# Designing a minibinder for a DNA glycosylase: grease, charge and a proline-rich groove

The target is a putative bacterial 3-methyladenine DNA glycosylase, a member of a family of enzymes that remove damaged bases from DNA. The binder is a 64-residue minibinder built mainly from two helices.

Target: MAVRRLRRSFFARHSVAVAPELLGLVLLKDGVGGPIIEAEAYHEEEPSCHAHGGRTARNQSLFLRGGHLYVYRIHRSLCANVSTGPPGSGQGVLVRALLPTDGRDRIARRRGGRPERIWTDGPGKVCQALAISLDDDGQDLLSPGGVRLVDRGHRPRPDDVEVGPRVGISRAVDLPWRFLWHPPRPLGAPRT

Starting design: MEFDYDDFQFYSAEFGYKILKKAVKLLEKKIKKGKSDGAKFLKEFKKILKEYEEVFKKYRKKKK

In silico complex, binder last:
């Protein structure tokens, strides 16, 4: 089957509903990327979310209707998030990791010759590998071109998904809003 | 949650439902042990689970 475009209604739900359903979807920029294997939900009603204190110039893309990219800088790294819910609600999903299946030669160069196993196993690494920058902030993922999120037929099994606390936060640390897919064999094996 | 689901969206919703049930169970355990004050989020999660269940009812009726 050809690449299938997701609908706005897929993203226009609570971030905890969207986050696990991003697993297996392919994140791409200029043909570089791969299927998401780790995602975290954030919502304005809990204190770890950037939107908890309200809308600012820096976090405004998180308040866009579901399906927009929110990119922010933390120290020397960038993090890419997918906005969720209705317009005006600050919530979204952080893409923490993906498998590097597309544009691997460019990923290798951007990751400075590091071993493949650590190319895209963290949110800053994802952005570096795909060359996602602050210029991508606010992009509509349903629009043609740019950063895209597409279904290519990867179908994680629930038994291969770990659910647990989010990484690297100091507030709301008890919420099990991190979803990690452990594929049972190398991704990209033939589907015959 | 008000969709006209195609086959992919239904599959994705079934998967998501099963994963969210795991998350609910983990949060319930933490609350029961006194290790979380997230009870308000548990109520929201259960509401979302019911919305998924209504979608499954509608989709299964359309298939018959």
């Amino acid at each position: 089957m050809a690449v299938r475009r997701l609908r706005r209604s897929f993203f226009a739900r609570h971030s905890v509903a969207v986050a696990p359903e991003l697993l297996g979807l392919v994140l791409l920029k200029d043909g570089v990327g791969g299927p998401i294997i780790e995602a975290e939900a954030y919502h304005e009603e809990e204190p770890s979310c950037h939107a908890h204190g309200g809308r600012t110039a820096r976090n405004q893309s998180l308040f866009l209707r579901g399906g927009h990219l929110y990119v922010y800088r933390i120290h020397r790294s960038l993090c890419a998030n997918v906005s969720t819910g209705p317009p005006g609600s600050g919530q979204g999903v952080l893409v923490r990791a993906l498998l590097p299946t597309d544009g691997r030669d460019r990923i290798a160069r951007r990751r400075g010759g590091r071993p493949e196993r650590i190319w895209t196993d963290g949110p800053g690494k994802v952005c570096q590998a795909l060359a996602i920058s602050l210029d991508d902030d606010g992009q509509d993922l349903l629009s043609p071109g740019g950063v895209r999120l597409v279904d290519r037929g990867h179908r994680p099994r629930p038994d291969d998904v770990e659910v647990g606390p989010r990484v690297g936060i100091s507030r709301a640390v008890d919420l099990p809003w991190r979803f990690l897919w452990h594929p049972p064999r190398p991704l990209g094996a033939p589907r015959t | 949650m008000e969709f006209d689901y195609d086959d992919f969206q239904f599959y994705s919703a079934e998967f998501g439902y099963k994963i969210l049930k795991k998350a609910v169970k983990l949060l319930e355990k933490k609350i029961k042990k006194g290790k979380s004050d997230g009870a308000k989020f548990l109520k929201e999660f259960k509401k979302i689970l019911k919305e998924y269940e209504e979608v499954f009812k509608k989709y299964r009726k359309k298939k018959k």

The chosen site poses a mixed chemical problem. Greasy surface from V16, P20, P158, V161, V163, P176, W177 and F179 lies among charged groups: arginines R4, R7 and R13 on one side, acidic E21 and D174 elsewhere. A binder must cover the first kind of surface without leaving the second unanswered.

Every structure here, and every gain, loss or tie, is a computer estimate and not a laboratory measurement. Whether any of these designs really binds is unknown. Each candidate below is compared with the best design so far, which at first is the starting design.

## 1. F8T/F45I

F8 opens the binder's helix 1, and F45 sits in helix 2. What happens if the first becomes threonine and the second isoleucine?

Prediction: the candidate ranks level with the best design so far, which stays unchanged. F8 lies against the target's L6, L25, D151 and R155, while T8 touches only R4. I45 keeps both of F45's partners, V16 and W177. A likely reason for the tie is that isoleucine, though not aromatic, is still greasy enough for that patch.

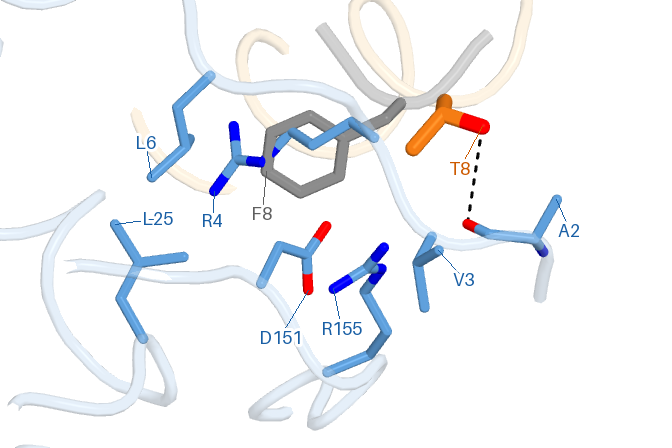
Close-up of F8T, with the old side chain in gray, the new one in orange and target residues including R4, L6, L25, D151 and R155 in blue. Here and below, any dashes link polar atoms that lie close in one sampled model; the text goes by what most predictions agree on, which may be fewer bonds.

## 2. F15A/G16S

F15 is in the middle of the binding face of helix 1, with G16 beside it. Can the phenylalanine shrink to alanine while the glycine becomes serine?

Prediction: the modelled interface deteriorates, and neither mutation is kept. F15 covers the target's L23, P156, P158 and V161; A15 retains only P158. S16 now rests against E21, but S12 loses its hydrogen bond to that same residue. Alanine is probably too small to fill the space, although the pairing with G16S prevents a clean verdict.

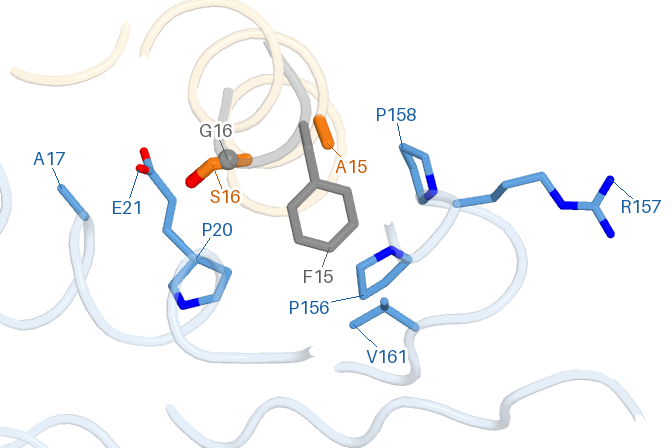
Close-up of F15A and G16S beside the target's E21, P156, P158 and V161.

## 3. F8D/F15M/G38L

Now position 8 gets an acid, position 15 a flexible methionine, and G38, at the start of helix 2, a leucine. Does the trio help?

Prediction: this candidate ranks higher and becomes the best design so far, carrying all three mutations forward. M15 gives up L23, P158 and V161 but holds P156 and adds E21. D8 makes only slight contact with R155, and L38 reaches the target's D174, which G38 hardly met. Nearby, the backbone of A13 gains a hydrogen bond to E21, while K30 loses one to the backbone of D174. The contacts do not show which mutation matters most; one plausible contribution is the side chain that leucine supplies where glycine has none.

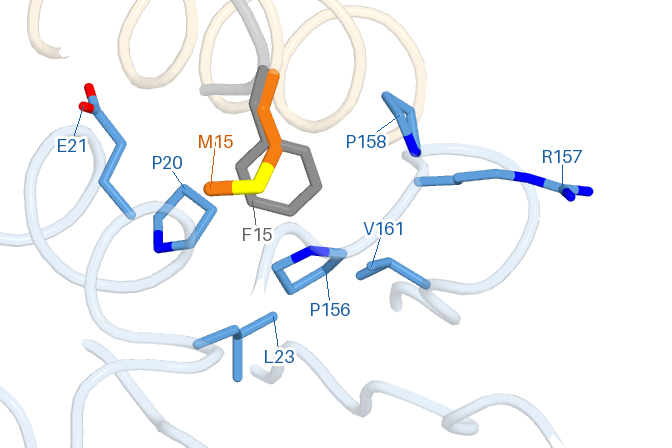
Close-up of F15M near the target's E21, P156, P158 and V161.

## 4. K18A/K33N/Y52F

K18 lies over the target's P158, K33 is at the far end of helix 1 away from the target, and Y52 is well along helix 2. How much do two lysines and one hydroxyl matter?

Prediction: no real change in binding, so the best design so far stands. A18 still meets P158, and position 33 has no steady contact either way. Y52 hydrogen-bonds to the target's R13, E21 and the backbone of A17; F52 loses all of those bonds and keeps only its packing against A17. Perhaps the retained aromatic ring counts for more than the hydroxyl, but the contacts alone do not explain the tie.

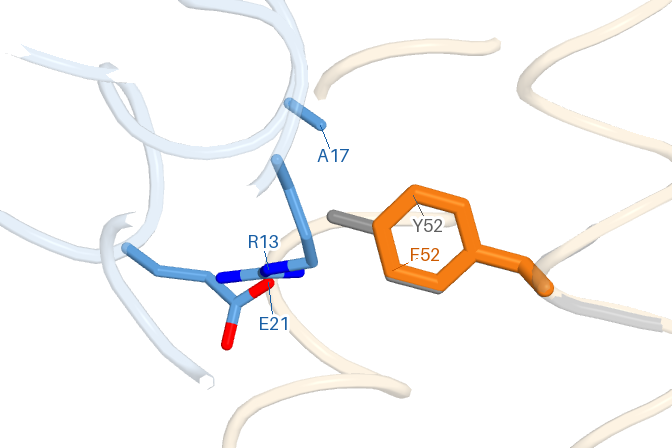
Close-up of Y52F beside the target's R13, A17 and E21.

## 5. D6I/I19Y/K22L

D6 is in the binder's opening loop, while I19 and K22 face the target from helix 1. Could the site take three bulkier or greasier side chains here?

Prediction: this is expected to diminish binding greatly, and the mutations are dropped. Y19 keeps I19's contacts with P20, P158, V161 and F179, and even adds a hydrogen bond to the backbone of P156. L22, however, keeps only V163, losing K22's hydrogen bonds to the backbone of P158 and V161. I6 has no steady contact, and S12, A13 and M15 all lose their hold on E21. Leucine's inability to hydrogen-bond through its side chain is a likely part of the cost, though three mutations share the result.

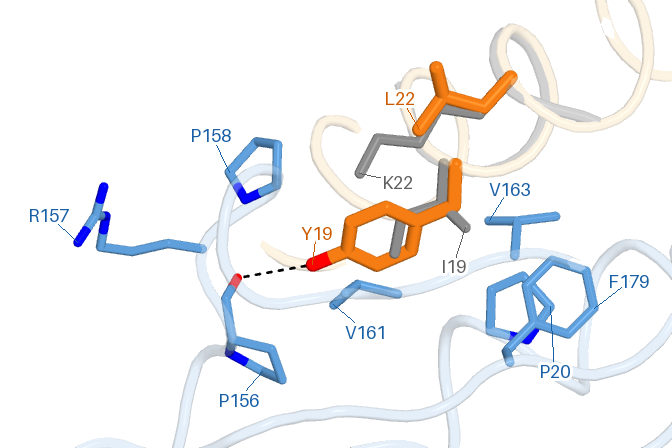
Close-up of I19Y and K22L near the target's P156, P158, V161, V163 and F179.

## 6. A13L/K35M

A13 is on helix 1 near the target's E21; K35 is in the loop between the helices, by D174. What if both become larger or greasier, uncharged residues?

Prediction: the candidate ranks lower, and the best design so far is retained. L13 loses the backbone hydrogen bond to E21 and sits only lightly near R13 and E21. M35 still lies against D174 but no longer forms K35's salt bridge. Methionine has no charge to offer an acidic partner, which probably hurts, though A13L may contribute too.

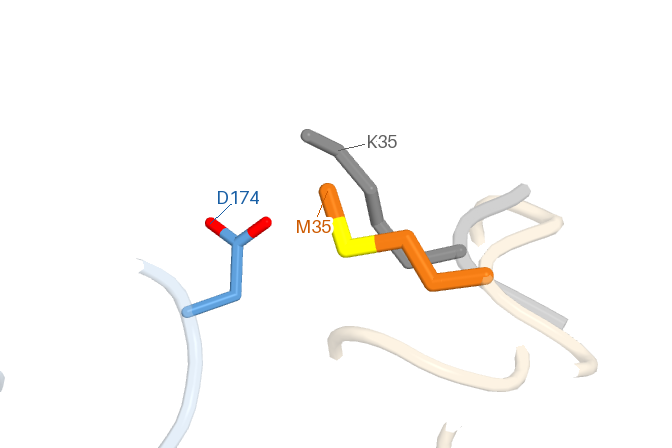
Close-up of K35M at the target's D174.

## 7. M15Y/K22N

Would an aromatic ring at position 15 improve on methionine if K22 became asparagine at the same time?

Prediction: the modelled interface gets worse, and both mutations are left behind. Y15 looks generous on paper, touching P20, E21, P156, R157, P158 and V161 and hydrogen-bonding to the backbone of P20. N22, by contrast, loses K22's bonds to the backbone of P158 and V161 and only grazes V163. Asparagine is shorter than lysine, so lost reach may outweigh the new contacts.

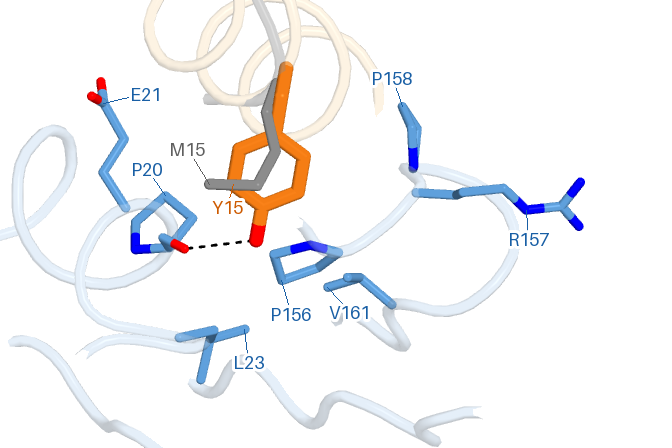
Close-up of M15Y beside the target's P20, E21, P156, P158 and V161.

## 8. Y11E/F45L

Y11, on helix 1, has no steady contact in the current best design; F45 covers V16 and W177. What if they become glutamate and leucine?

Prediction: this pair is predicted to boost binding, and both mutations join the best design so far. E11 comes only loosely near the target's R155. L45 keeps W177 and gives up V16, but I48 picks up V16 and L27 picks up W177. Against that, F41 loses W177 and E2 loses S9. A negative charge near an arginine is a plausible help, but the two mutations cannot be separated.

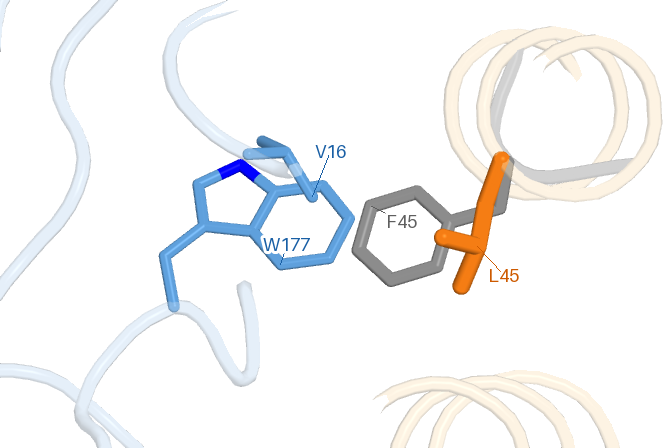
Close-up of F45L at the target's V16 and W177.

## 9. K22R/K35P/Y52M

Can arginine stand in for K22, proline for K35 and methionine for Y52?

Prediction: binding is expected to weaken, so nothing is carried forward. R22 keeps the hydrogen bonds to the backbone of P158 and V161 but loses V163. P35 has no steady contact with the target, where K35 paired with D174. M52 drops Y52's hydrogen bonds and only brushes E21. The missing positive charge opposite D174 is one likely cause among several.

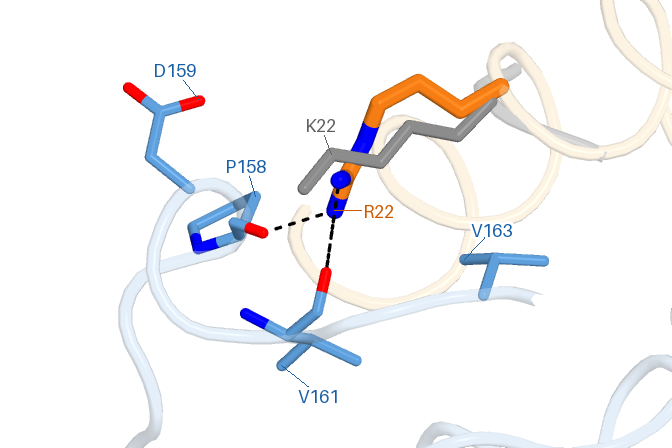
Close-up of K22R near the target's P158, V161 and V163.

## 10. L26I/K57E

L26 sits on helix 1 between the target's V163 and P176, and K57 is far along helix 2. Does a change of greasy shape, plus a reversed charge, register?

Prediction: the candidate comes out even, and the best design so far remains. I26 keeps both partners, and position 57 has no steady contact before or after. Leucine and isoleucine are similar in size and greasiness, which fits the result.

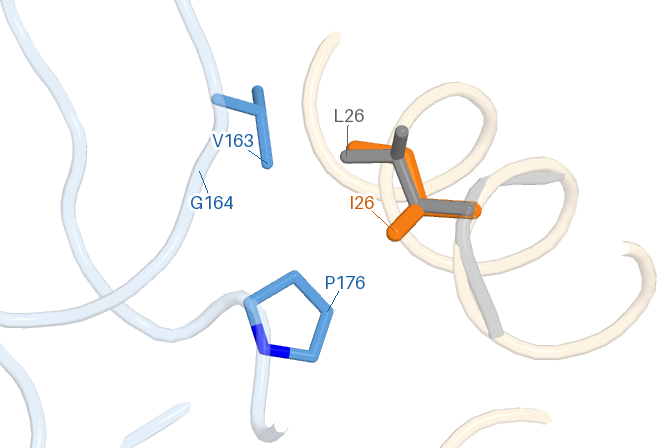
Close-up of L26I between the target's V163 and P176.

## 11. A13Y/L38R

What if A13 becomes a large tyrosine, and L38 an arginine that could pair with D174?

Prediction: the candidate ranks lower and is set aside. R38 does form a salt bridge with D174 and also touches A172 and L175. Y13 meets the target's F10, R13 and E21 but loses A13's backbone hydrogen bond. Elsewhere D8 loses its salt bridge with R4, and L20 loses P20 and F179. Tyrosine's bulk may disturb the fit of helix 1, offsetting the gains at position 38.

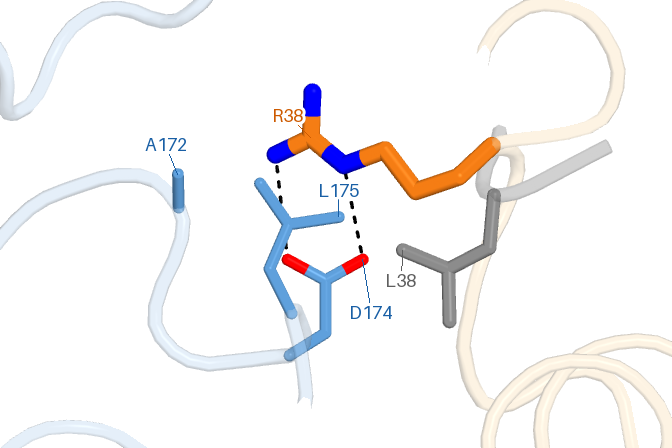
Close-up of L38R with the target's A172, D174 and L175.

## 12. E14Q/E44L

E14 points away from steady contact, while E44 on helix 2 lies against the target's H14. Do their charges matter?

Prediction: hardly at all; the two designs are rated equal, and the current best stays. L44 still covers H14, and position 14 remains without a steady partner. Contact with H14 apparently does not depend on a negative charge.

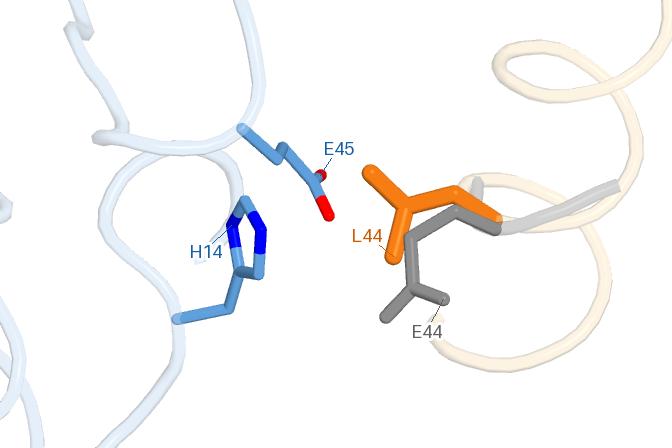
Close-up of E44L at the target's H14 and E45.

## 13. Y5V/A39K

Y5 is in the opening loop and A39 early in helix 2, neither in steady contact with the target. Will changing them to valine and lysine show up?

Prediction: binding is expected to hold steady, with no change to the best design so far. Neither new side chain finds a lasting partner. With no contact gained or lost, a neutral result is unsurprising.

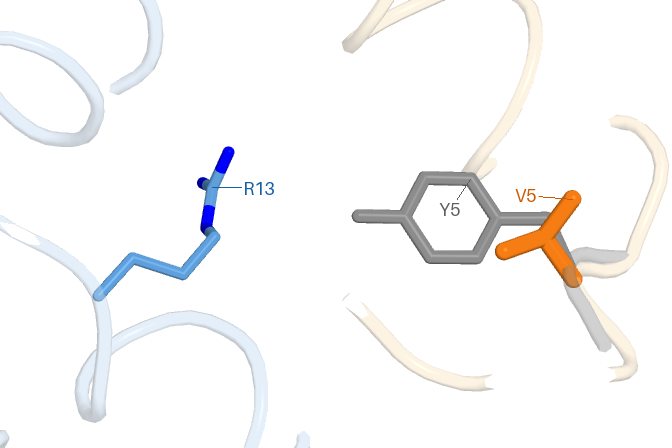
Close-up of Y5V, with the target's R13 nearby.

## 14. A23Y/F41L

A23 is a small residue on helix 1 beside the target's P176; F41 on helix 2 touches E46 and L175. Can the first grow to tyrosine while the second shrinks to leucine?

Prediction: the modelled interface deteriorates severely, and the mutations are rejected. Y23 keeps P176 and adds V163, while L41 keeps only L175. Around them, L20 loses P20, K22 loses V163 and L27 loses W177. A large ring in a space that held alanine may crowd its neighbours, though F41L was changed alongside it.

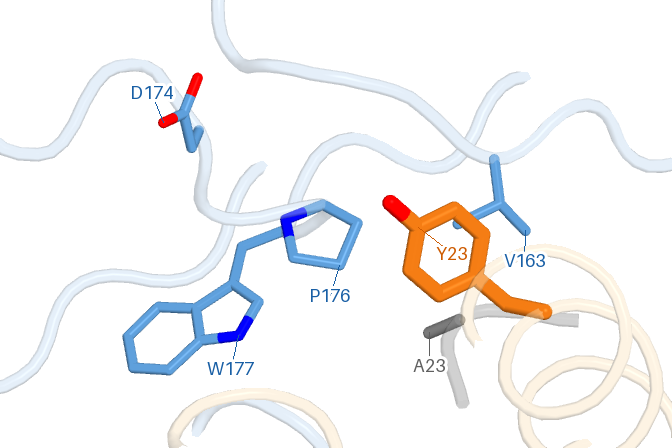
Close-up of A23Y near the target's V163, P176 and W177.

## 15. L26I/F41P

L26I returns, this time with proline at position 41. Does helix 2 tolerate it?

Prediction: apparently so, since the candidate ranks about the same, and the best design so far is kept. I26 again holds V163 and P176. P41 keeps L175 but loses E46, and K30 no longer packs against D174. Proline often unsettles helices, and the contacts do not explain why it costs so little here.

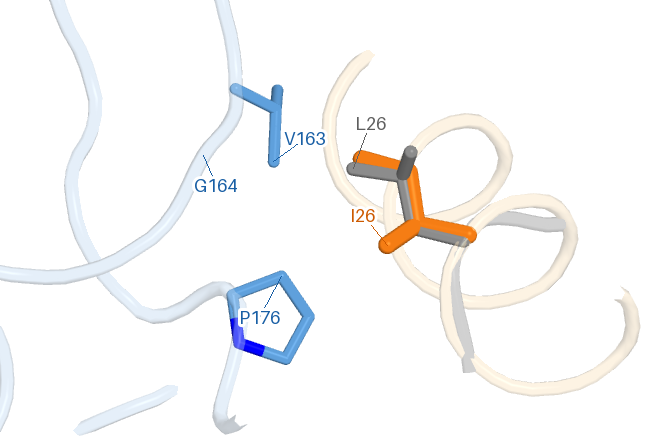
Close-up of L26I, again with the target's V163 and P176.

## The final design

The overall best is the candidate from the eighth trial. It carries F8D, Y11E, F15M, G38L and F45L, and is predicted to bind better than the starting design.

Final design: MEFDYDDDQFESAEMGYKILKKAVKLLEKKIKKGKSDLAKFLKELKKILKEYEEVFKKYRKKKK

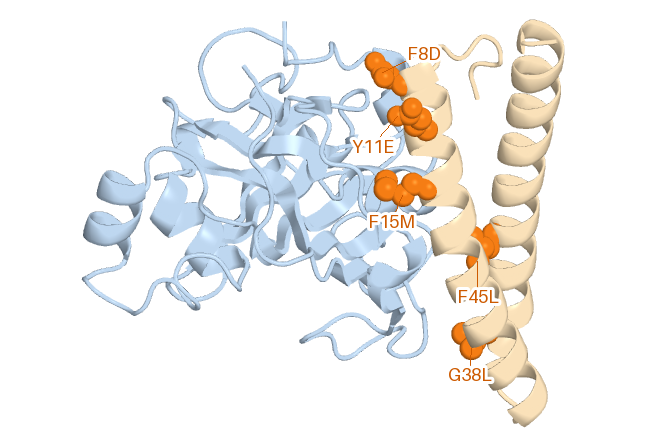
The whole final complex, with the target in pale blue, the binder in pale orange and the side chains that differ from the start as orange spheres.

## What this target wants from a binder

The predictions favor a helix 1 that is greasy where it meets the groove and polar at a few exact points. I19, L20, L26 and L27 cover the surface formed by V16, P20, P158, V161, V163, P176, W177 and F179. Position 26 accepts leucine or isoleucine. Position 15 seems to want a medium-sized, flexible side chain: methionine is in the best design, while alanine and tyrosine each appear in weaker candidates, always with another mutation.

K22 is worth keeping. Leucine, asparagine and arginine there all came with losses, and only arginine kept the hydrogen bonds to the target's backbone, so those bonds alone may not be enough. K35 also looks valuable as a positive partner for D174, since both uncharged replacements ranked lower in combination.

Small residues are favored at positions 13 and 23, where every larger side chain tried came with a loss. At position 45, leucine is in the best design and isoleucine was tolerated earlier. Acids at positions 8 and 11 suit a neighbourhood containing R4 and R155, though their separate effects are untested. Y52 tolerates losing its hydroxyl, while methionine there is less certain.

What to avoid, then, is bulk where helix 1 sits close, and uncharged replacements opposite D174. More contacts are not a reliable guide: Y15, Y19 and R38 all gained some in candidates that ranked lower.